Client: The target is cytochrome c from an Acidobacteriota bacterium: MRVPSVVFMVMLLTAGPARAQEPQVFGDLAEVMRGILFPNSNILFDAQTNNPDDPVEAVEGDSTSERFANIYTGWEALENAAVALVESANLIELPRNCELNEEEAGRIGAPAPVEREDWQQYVAGLRAAGQRAYEWAQARVYDDFDVILMTGDVAEACSNCHGVYRDSYTDPPTPRCTPPAED

The starting minibinder is: MEKISKEEAKELIKDLKERYKKGDDDDVVALFFMILEDDDNGDKYFIIVEVDKNGDASIEVYLLLN

In silico complex, binder last:
Amino acid sequence: MRVPSVVFMVMLLTAGPARAQEPQVFGDLAEVMRGILFPNSNILFDAQTNNPDDPVEAVEGDSTSERFANIYTGWEALENAAVALVESANLIELPRNCELNEEEAGRIGAPAPVEREDWQQYVAGLRAAGQRAYEWAQARVYDDFDVILMTGDVAEACSNCHGVYRDSYTDPPTPRCTPPAED
Amino acid sequence: MEKISKEEAKELIKDLKERYKKGDDDDVVALFFMILEDDDNGDKYFIIVEVDKNGDASIEVYLLLN
């Protein structure tokens, strides 16, 4: 009577391989922009005036962040910042809320229209800019024009999406994540 | 519009970065550069941006030569 036990064990084992999970949306779009994209883009832009080959000076202070500020520096910090951009493209593919704060009452954010072709094209542009920044950092070769071109690619990716989907202060105001009017 | 060679632009970048890091101009709080291309004719523009303590930008634009 061993066949029934083997069949039961096989059925339990085969139930496990279906492990794909839907990604969870935790933060809203502004939190992803402010917490991840903004600080990491600034790390990349800093490379125009702070050559990663140069020695890093110690940061003095009593806080945890000050004591650990110089652990990951130079080319590694730039590489990590580029990874943050690429992974953030994956985060903004997901339908995040575009809520307004209380100070902007009267302007209502829309849910991120992630199904639109233009949204998907802007996300792909961000991913591509992050990938090029990553390749630039991995090369470990500093050239004044190459860093300007790299940061230009990042800035263009940001501006393309922001030109359509950032909120406006016109009258009437355009809420965040509002799709362009159709012709 | 003023024209600049790649060699002249690299030298200018080095000079501006050096002055910026030394703090020779206390009013300048940010320095960055841009290279933009006209999609239609392929002309490239070298752009210098300096931001002062009040948040006002000073912008210089050159036609970047090959």
């Amino acid at each position: 009577m061993r066949v029934p036990s083997v069949v039961f064990m096989v059925m339990l084992l085969t139930a496990g391989p279906a492990r794909a999970q839907e990604p969870q949306v935790f933060g809203d779009l502004a939190e992803v922009m402010r917490g991840i994209l903004f600080p990491n883009s600034n790390i990349l832009f800093d490379a125009q005036t702070n050559n990663p080959d140069d020695p890093v000076e110690a940061v003095e202070g009593d806080s945890t962040s000050e004591r650990f500020a110089n652990i990951y520096t130079g080319w590694e910090a730039l590489e990590n910042a580029a990874v943050a951009l690429v992974e953030s493209a994956n985060l903004i593919e997901l339908p995040r809320n575009c809520e307004l704060n209380e100070e902007e009452a009267g302007r209502i954010g829309a849910p991120a229209p992630v199904e639109r072709e233009d949204w998907q094209q802007y996300v792909a542009g961000l991913r591509a800019a992050g990938q090029r920044a990553y390749e630039w950092a991995q090369a470990r070769v500093y050239d004044d024009f190459d860093v300007i071109l790299m940061t230009g690619d990042v800035a263009e990716a940001c501006s393309n999406c922001h030109g359509v989907y950032r909120d406006s202060y016109t009258d009437p105001p355009t809420p965040r994540c509002t799709p362009p009017a159709e012709d | 519009m003023e024209k600049i060679s790649k060699e002249e632009a690299k030298e200018l970048i080095k000079d501006l970065k050096e002055r910026y890091k030394k703090g020779d101009d206390d009013d300048v709080v940010a320095l960055f550069f841009m290279i933009l291309e006209d999609d239609d004719n392929g002309d490239k523009y070298f752009i210098i941006v300096e931001v002062d303590k009040n948040g006002d930008a000073s912008i210089e634009v050159y036609l970047l030569l090959n």

Consultant: All the structures and binding effects we discuss are computed, and none is measured.

Client: Would the K17E candidate be predicted to bind the target more weakly than the starting design, or more strongly?

Consultant: Much more weakly, most likely. Lys17, on the binder's first helix, forms a salt bridge with target Asp144, hydrogen-bonds to Tyr142 and rests against Thr49. With glutamate there, no reliable complex emerges, presumably because a negative charge now faces the aspartate. The starting design remains the parent, the one we build on.

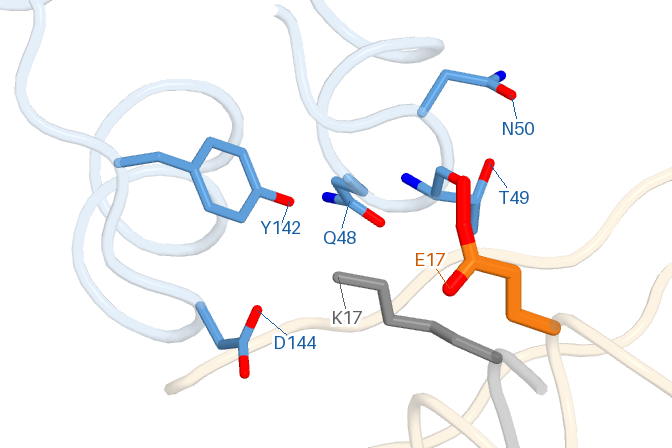
K17E near target Gln48, Thr49, Asn50, Tyr142 and Asp144, with the old side chain gray, the new one orange and target residues blue. Throughout, dashed lines are the polar contacts of just the one model drawn; the description keeps to bonds found in a majority of the models.

Client: Does L31A reduce the binder's predicted affinity?

Consultant: Yes, it is predicted to. Leu31, on the binder's first strand, packs against target Thr49, which alanine hardly reaches. Binder Tyr20 also loses its contact with Thr49, and Lys21 its hydrogen bond to that residue's backbone. Leucine seems to support a whole cluster around the threonine, so we keep it.

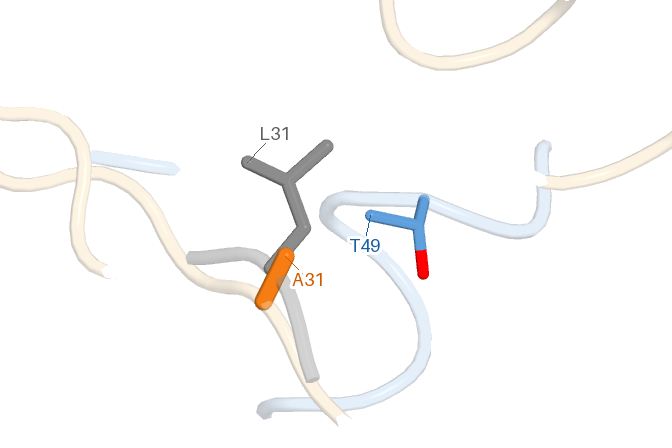
L31A beside target Thr49.

Client: What's the likely effect of K10H with F46V?

Consultant: A predicted loss in binding, so the parent stays. On the binder's first helix, histidine preserves Lys10's packing against target Phe145 but not its salt bridge to Asp143, as suits a shorter, mostly neutral side chain. On the second strand, Phe46 grazes target Ile148, while valine makes no lasting contact. Binder Lys21 also loses its bond to the target backbone. Either change could be responsible.

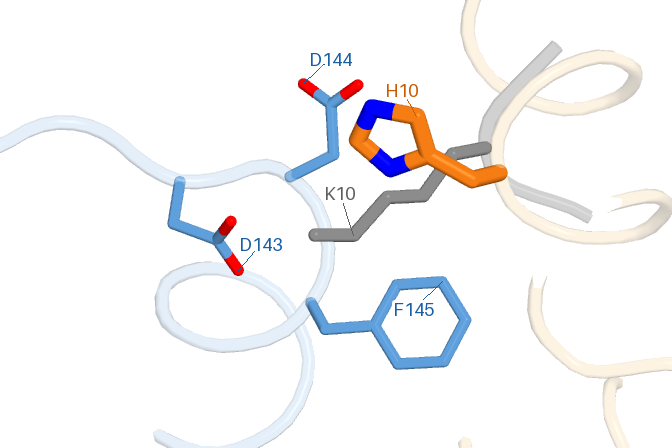
K10H near target Asp143, Asp144 and Phe145.

Client: Following K14Q and L16T, how does the binder compare with the parent?

Consultant: It is predicted to bind better, and becomes the new parent. Both positions lie on the binder's first helix, and neither has a steady target contact beforehand. Gln14 now hydrogen-bonds to target Asp144, a good partner for its amide, while Thr16 still makes no contact. The new bond is a plausible explanation, though the two changes aren't tested separately.

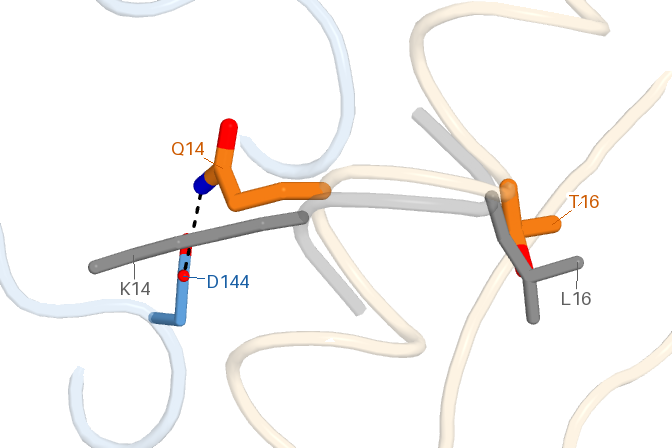
K14Q and L16T, with target Asp144.

Client: Tell me if I35T with F46K compromises binding.

Consultant: Yes, severely, in the prediction, which finds no convincing binding arrangement. Ile35, on the binder's first strand, sits against a hydrophobic patch of target Phe145, Ile148 and Leu149. Threonine is smaller and more polar, and lysine at binder position 46 brings a charge near that same Ile148. Both look ill-suited to a greasy surface, and neither is kept.

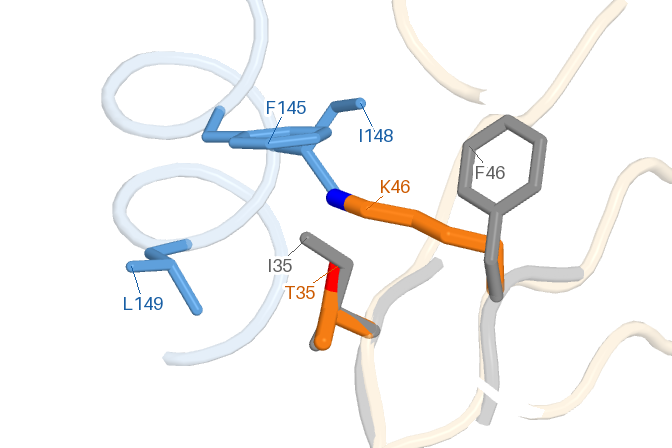
I35T and F46K laid onto the parent's pose, with target Phe145, Ile148 and Leu149.

Client: Would K21F be expected to bind more weakly than the parent, or more strongly?

Consultant: More weakly, most likely, so lysine stays. Lys21, on the binder's first helix, donates a hydrogen bond to the backbone of target Thr49. Phenylalanine packs against that threonine but has no donor in its side chain, and the packing apparently doesn't make up for the bond.

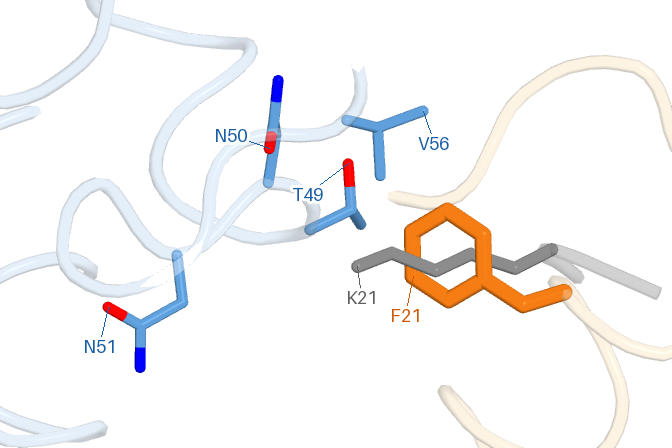
K21F near target Thr49, Asn50, Asn51 and Val56.

Client: Do F32M and L64H together reduce the computed affinity?

Consultant: Yes, the predicted drop is large, and the parent stands. On the binder's first strand, Phe32 only brushes target Gln48, whereas methionine packs against target Phe45. On the third strand, Leu64 lightly touches target Phe145, and histidine loses that touch. These small shifts don't explain so large a drop.

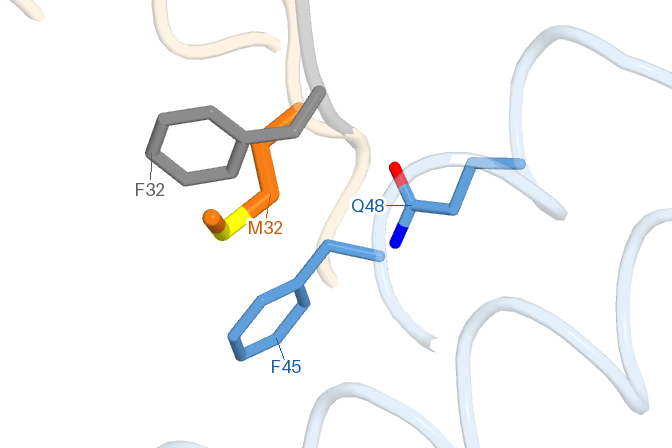
F32M beside target Phe45 and Gln48.

Client: What's the likely effect of K10R?

Consultant: A predicted gain in binding, and this candidate becomes the parent. Binder Arg10 has the same partners as the lysine: a salt bridge with target Asp143 and packing against Phe145. The contacts alone therefore don't account for the gain, but arginine's broad, flat charged group may pair better with a carboxylate and lie better against a ring.

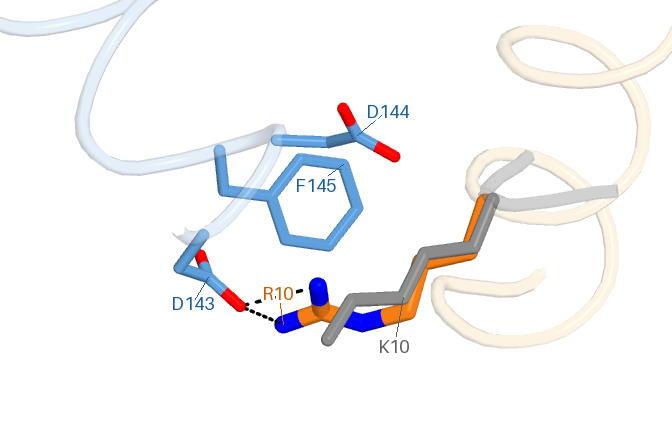
K10R near target Asp143, Asp144 and Phe145.

Client: Following K6V and K17E, how does the binder compare?

Consultant: It is predicted to bind far worse, with no dependable pose, and we keep the parent. Lys6, early in the binder's first helix, lies against target Phe145, and valine has less reach. Glutamate again replaces the lysine that pairs with target Asp144. Since K17E does similar damage alone, we learn little about valine.

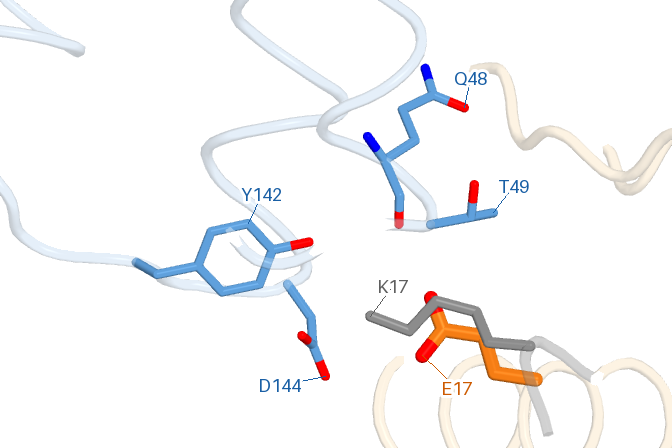
K17E near target Gln48, Thr49, Tyr142 and Asp144.

Client: Tell me if F32W with M34Q compromises binding.

Consultant: It doesn't; the pair is predicted to strengthen it, giving us a new parent. Both sit on the binder's first strand. Where Phe32 just grazes target Gln48, tryptophan packs against both Gln48 and Phe45. Gln34 touches target Ile148 as lightly as methionine does. The larger ring is the likelier contributor, although this candidate doesn't isolate it.

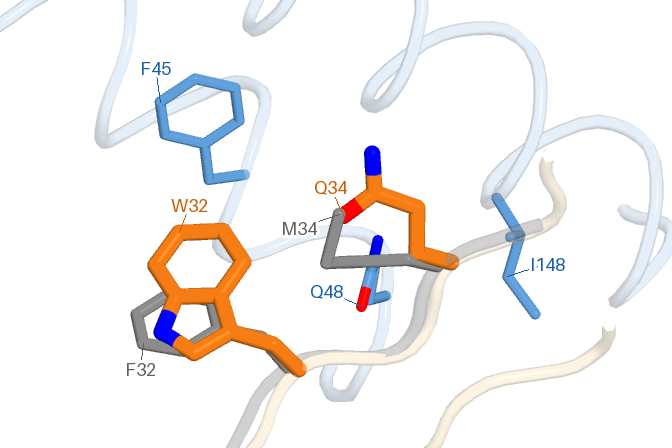
F32W and M34Q, with target Phe45, Gln48 and Ile148.

Client: Would L31N be predicted to bind more weakly than the parent, or more strongly?

Consultant: Much more weakly, most likely, so leucine stays. Asparagine at binder position 31 scarcely contacts target Thr49, and binder Lys21 again loses its bond to that residue's backbone. Asparagine is nearer leucine's size than alanine is, but polar. Together, the two candidates suggest this spot needs both bulk and hydrophobicity.

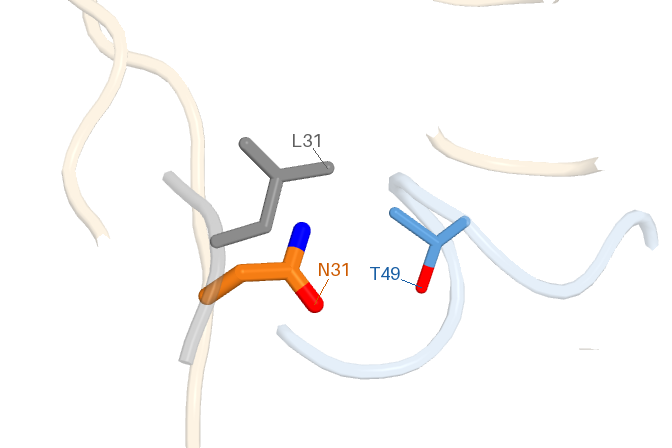
L31N beside target Thr49.

Client: Does I13P reduce the modelled affinity?

Consultant: Yes, sharply, according to the prediction, and it is dropped. Ile13, within the binder's first helix, packs against target Asp144, Phe145 and Ile148. Proline only skims Gln48, Thr49 and Ile148, and the binder shifts position. Binder Gln14 and Lys17 lose their bonds to target Asp144, and Lys21 its bond to the Thr49 backbone.

New contacts appear: binder Arg10 pairs with target Asp144, Lys17 hydrogen-bonds to Thr49, and Phe46 packs on Ile148. They evidently don't compensate. Proline probably both removes central packing and distorts the helix, since it lacks a backbone NH.

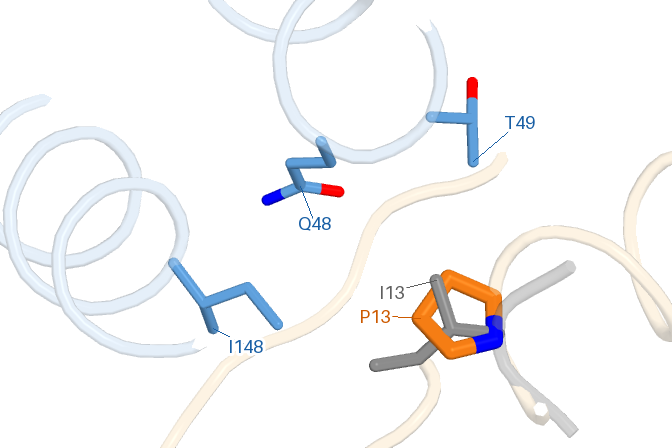
I13P with the old binder laid onto the new pose, near target Gln48, Thr49 and Ile148.

Client: What's the likely effect of V51T?

Consultant: No real change in binding is predicted. Position 51 is on the binder's second strand, and neither residue makes steady contact with the target. Threonine has a similar branched shape and also suits strands, which may be why it is tolerated. The parent stays.

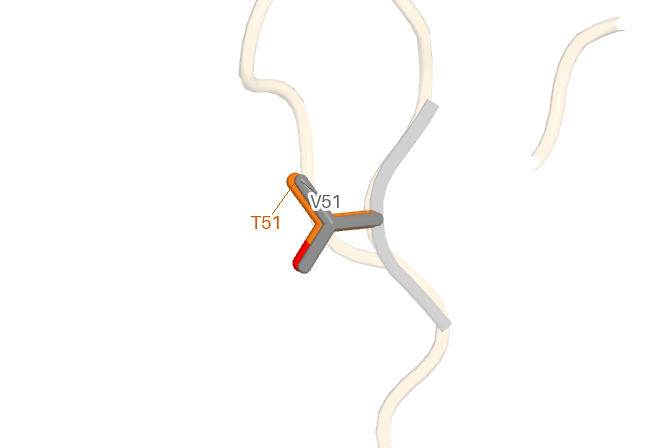
V51T, with no target residue close enough to draw.

Client: Following D15E, how does the binder compare with the parent?

Consultant: It is expected to bind comparably, so we keep the parent. Position 15 is on the binder's first helix, but neither aspartate nor glutamate engages the target from there. The change preserves the charge and only lengthens the side chain.

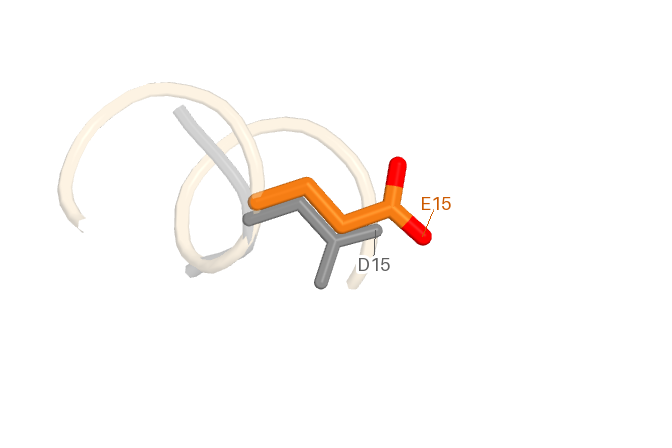
D15E, with no target residue near enough to show.

Client: Tell me if K17M compromises binding.

Consultant: Yes, predicted binding suffers, and lysine stays. Methionine at binder position 17 keeps the packing against target Thr49 and adds Gln48, but cannot form the salt bridge with Asp144. Removing the charge costs something here, and reversing it in the earlier candidates costs much more. That suggests the positive charge itself matters, beyond the long side chain.

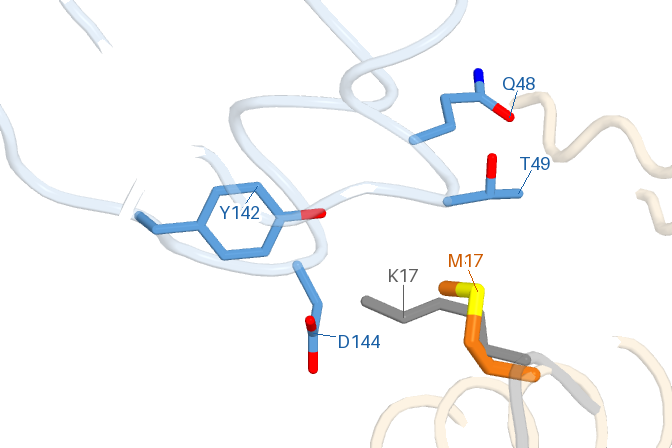
K17M near target Gln48, Thr49, Tyr142 and Asp144.

Client: Would A30L with W32F be expected to bind more weakly than the parent, or more strongly?

Consultant: More weakly, most likely, so neither is kept. At position 30, on the binder's first strand, neither alanine nor leucine has a lasting target contact. Going back to Phe32 gives up the packing on target Phe45 and leaves only a light touch on Gln48. This fits a benefit from tryptophan, though Leu30 could have a cost of its own.

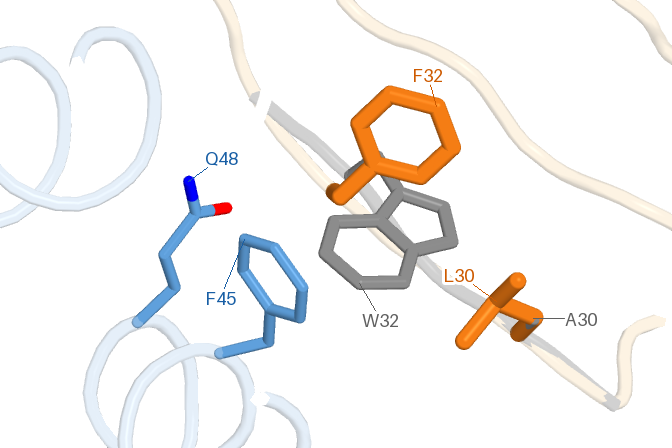
W32F and A30L, with target Phe45 and Gln48.

Client: Do K21I and F46R together reduce the predicted affinity?

Consultant: Yes, greatly, in the prediction; no trustworthy complex forms, and the parent stays. Binder Lys21 packs on target Thr49 and bonds to its backbone, a bond isoleucine's side chain cannot make. Arginine replaces binder Phe46 near the hydrophobic target Ile148, and might also disturb the binder's own packing. We can't divide the loss between them.

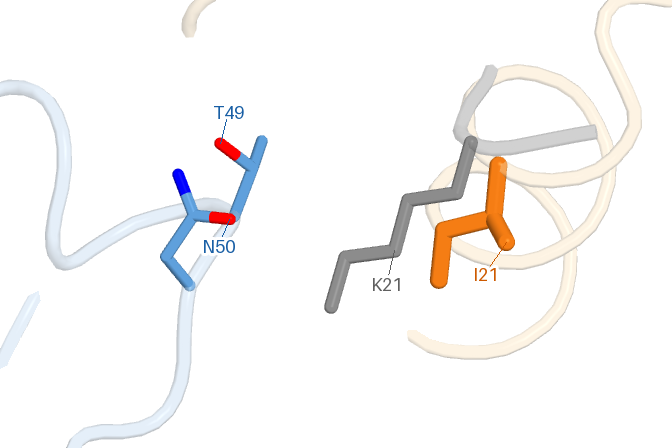
K21I laid onto the parent's pose, with target Thr49 and Asn50.

Client: Which design is best overall?

Consultant: The current parent, carrying K10R, K14Q, L16T, F32W and M34Q. It is predicted to bind far better than the starting design, and its interface is modelled with confidence. Its sequence is: MEKISKEEARELIQDTKERYKKGDDDDVVALWFQILEDDDNGDKYFIIVEVDKNGDASIEVYLLLN

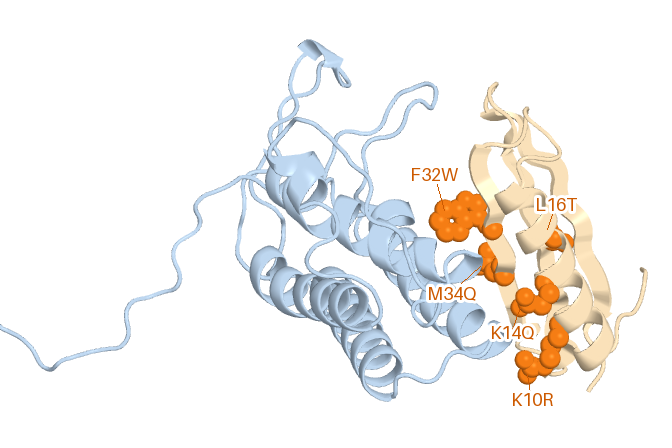
The final complex, with the target pale blue, the binder pale orange and side chains that differ from the start as orange spheres.

Client: So what does this target want from a binder?

Consultant: The predictions favor positive charges and hydrogen-bond donors facing the target's acidic pair: binder Arg10 for Asp143, and Lys17 and probably Gln14 for Asp144. Beside these, target Phe145, Ile148 and Leu149 offer a hydrophobic patch, covered by binder Ile13, Phe33 and Ile35, with Lys6, Ala9 and Arg10 also lying against Phe145.

Around target Thr49, they favor a bulky hydrophobic residue at binder position 31, alongside Tyr20, and a donor such as Lys21 for the backbone. Binder Phe33 hydrogen-bonds through its backbone to target Gln48, and a large aromatic at position 32 appears useful for reaching both Gln48 and Phe45.

They argue against an acidic or neutral residue at binder position 17, proline at 13, a small or polar residue at 31, and a hydrophobic replacement at 21. Be cautious about replacing Ile35, Phe46 or Leu64 too, though those losses all come with a second change. Conservative changes away from the interface, at 15 and 51, make little predicted difference.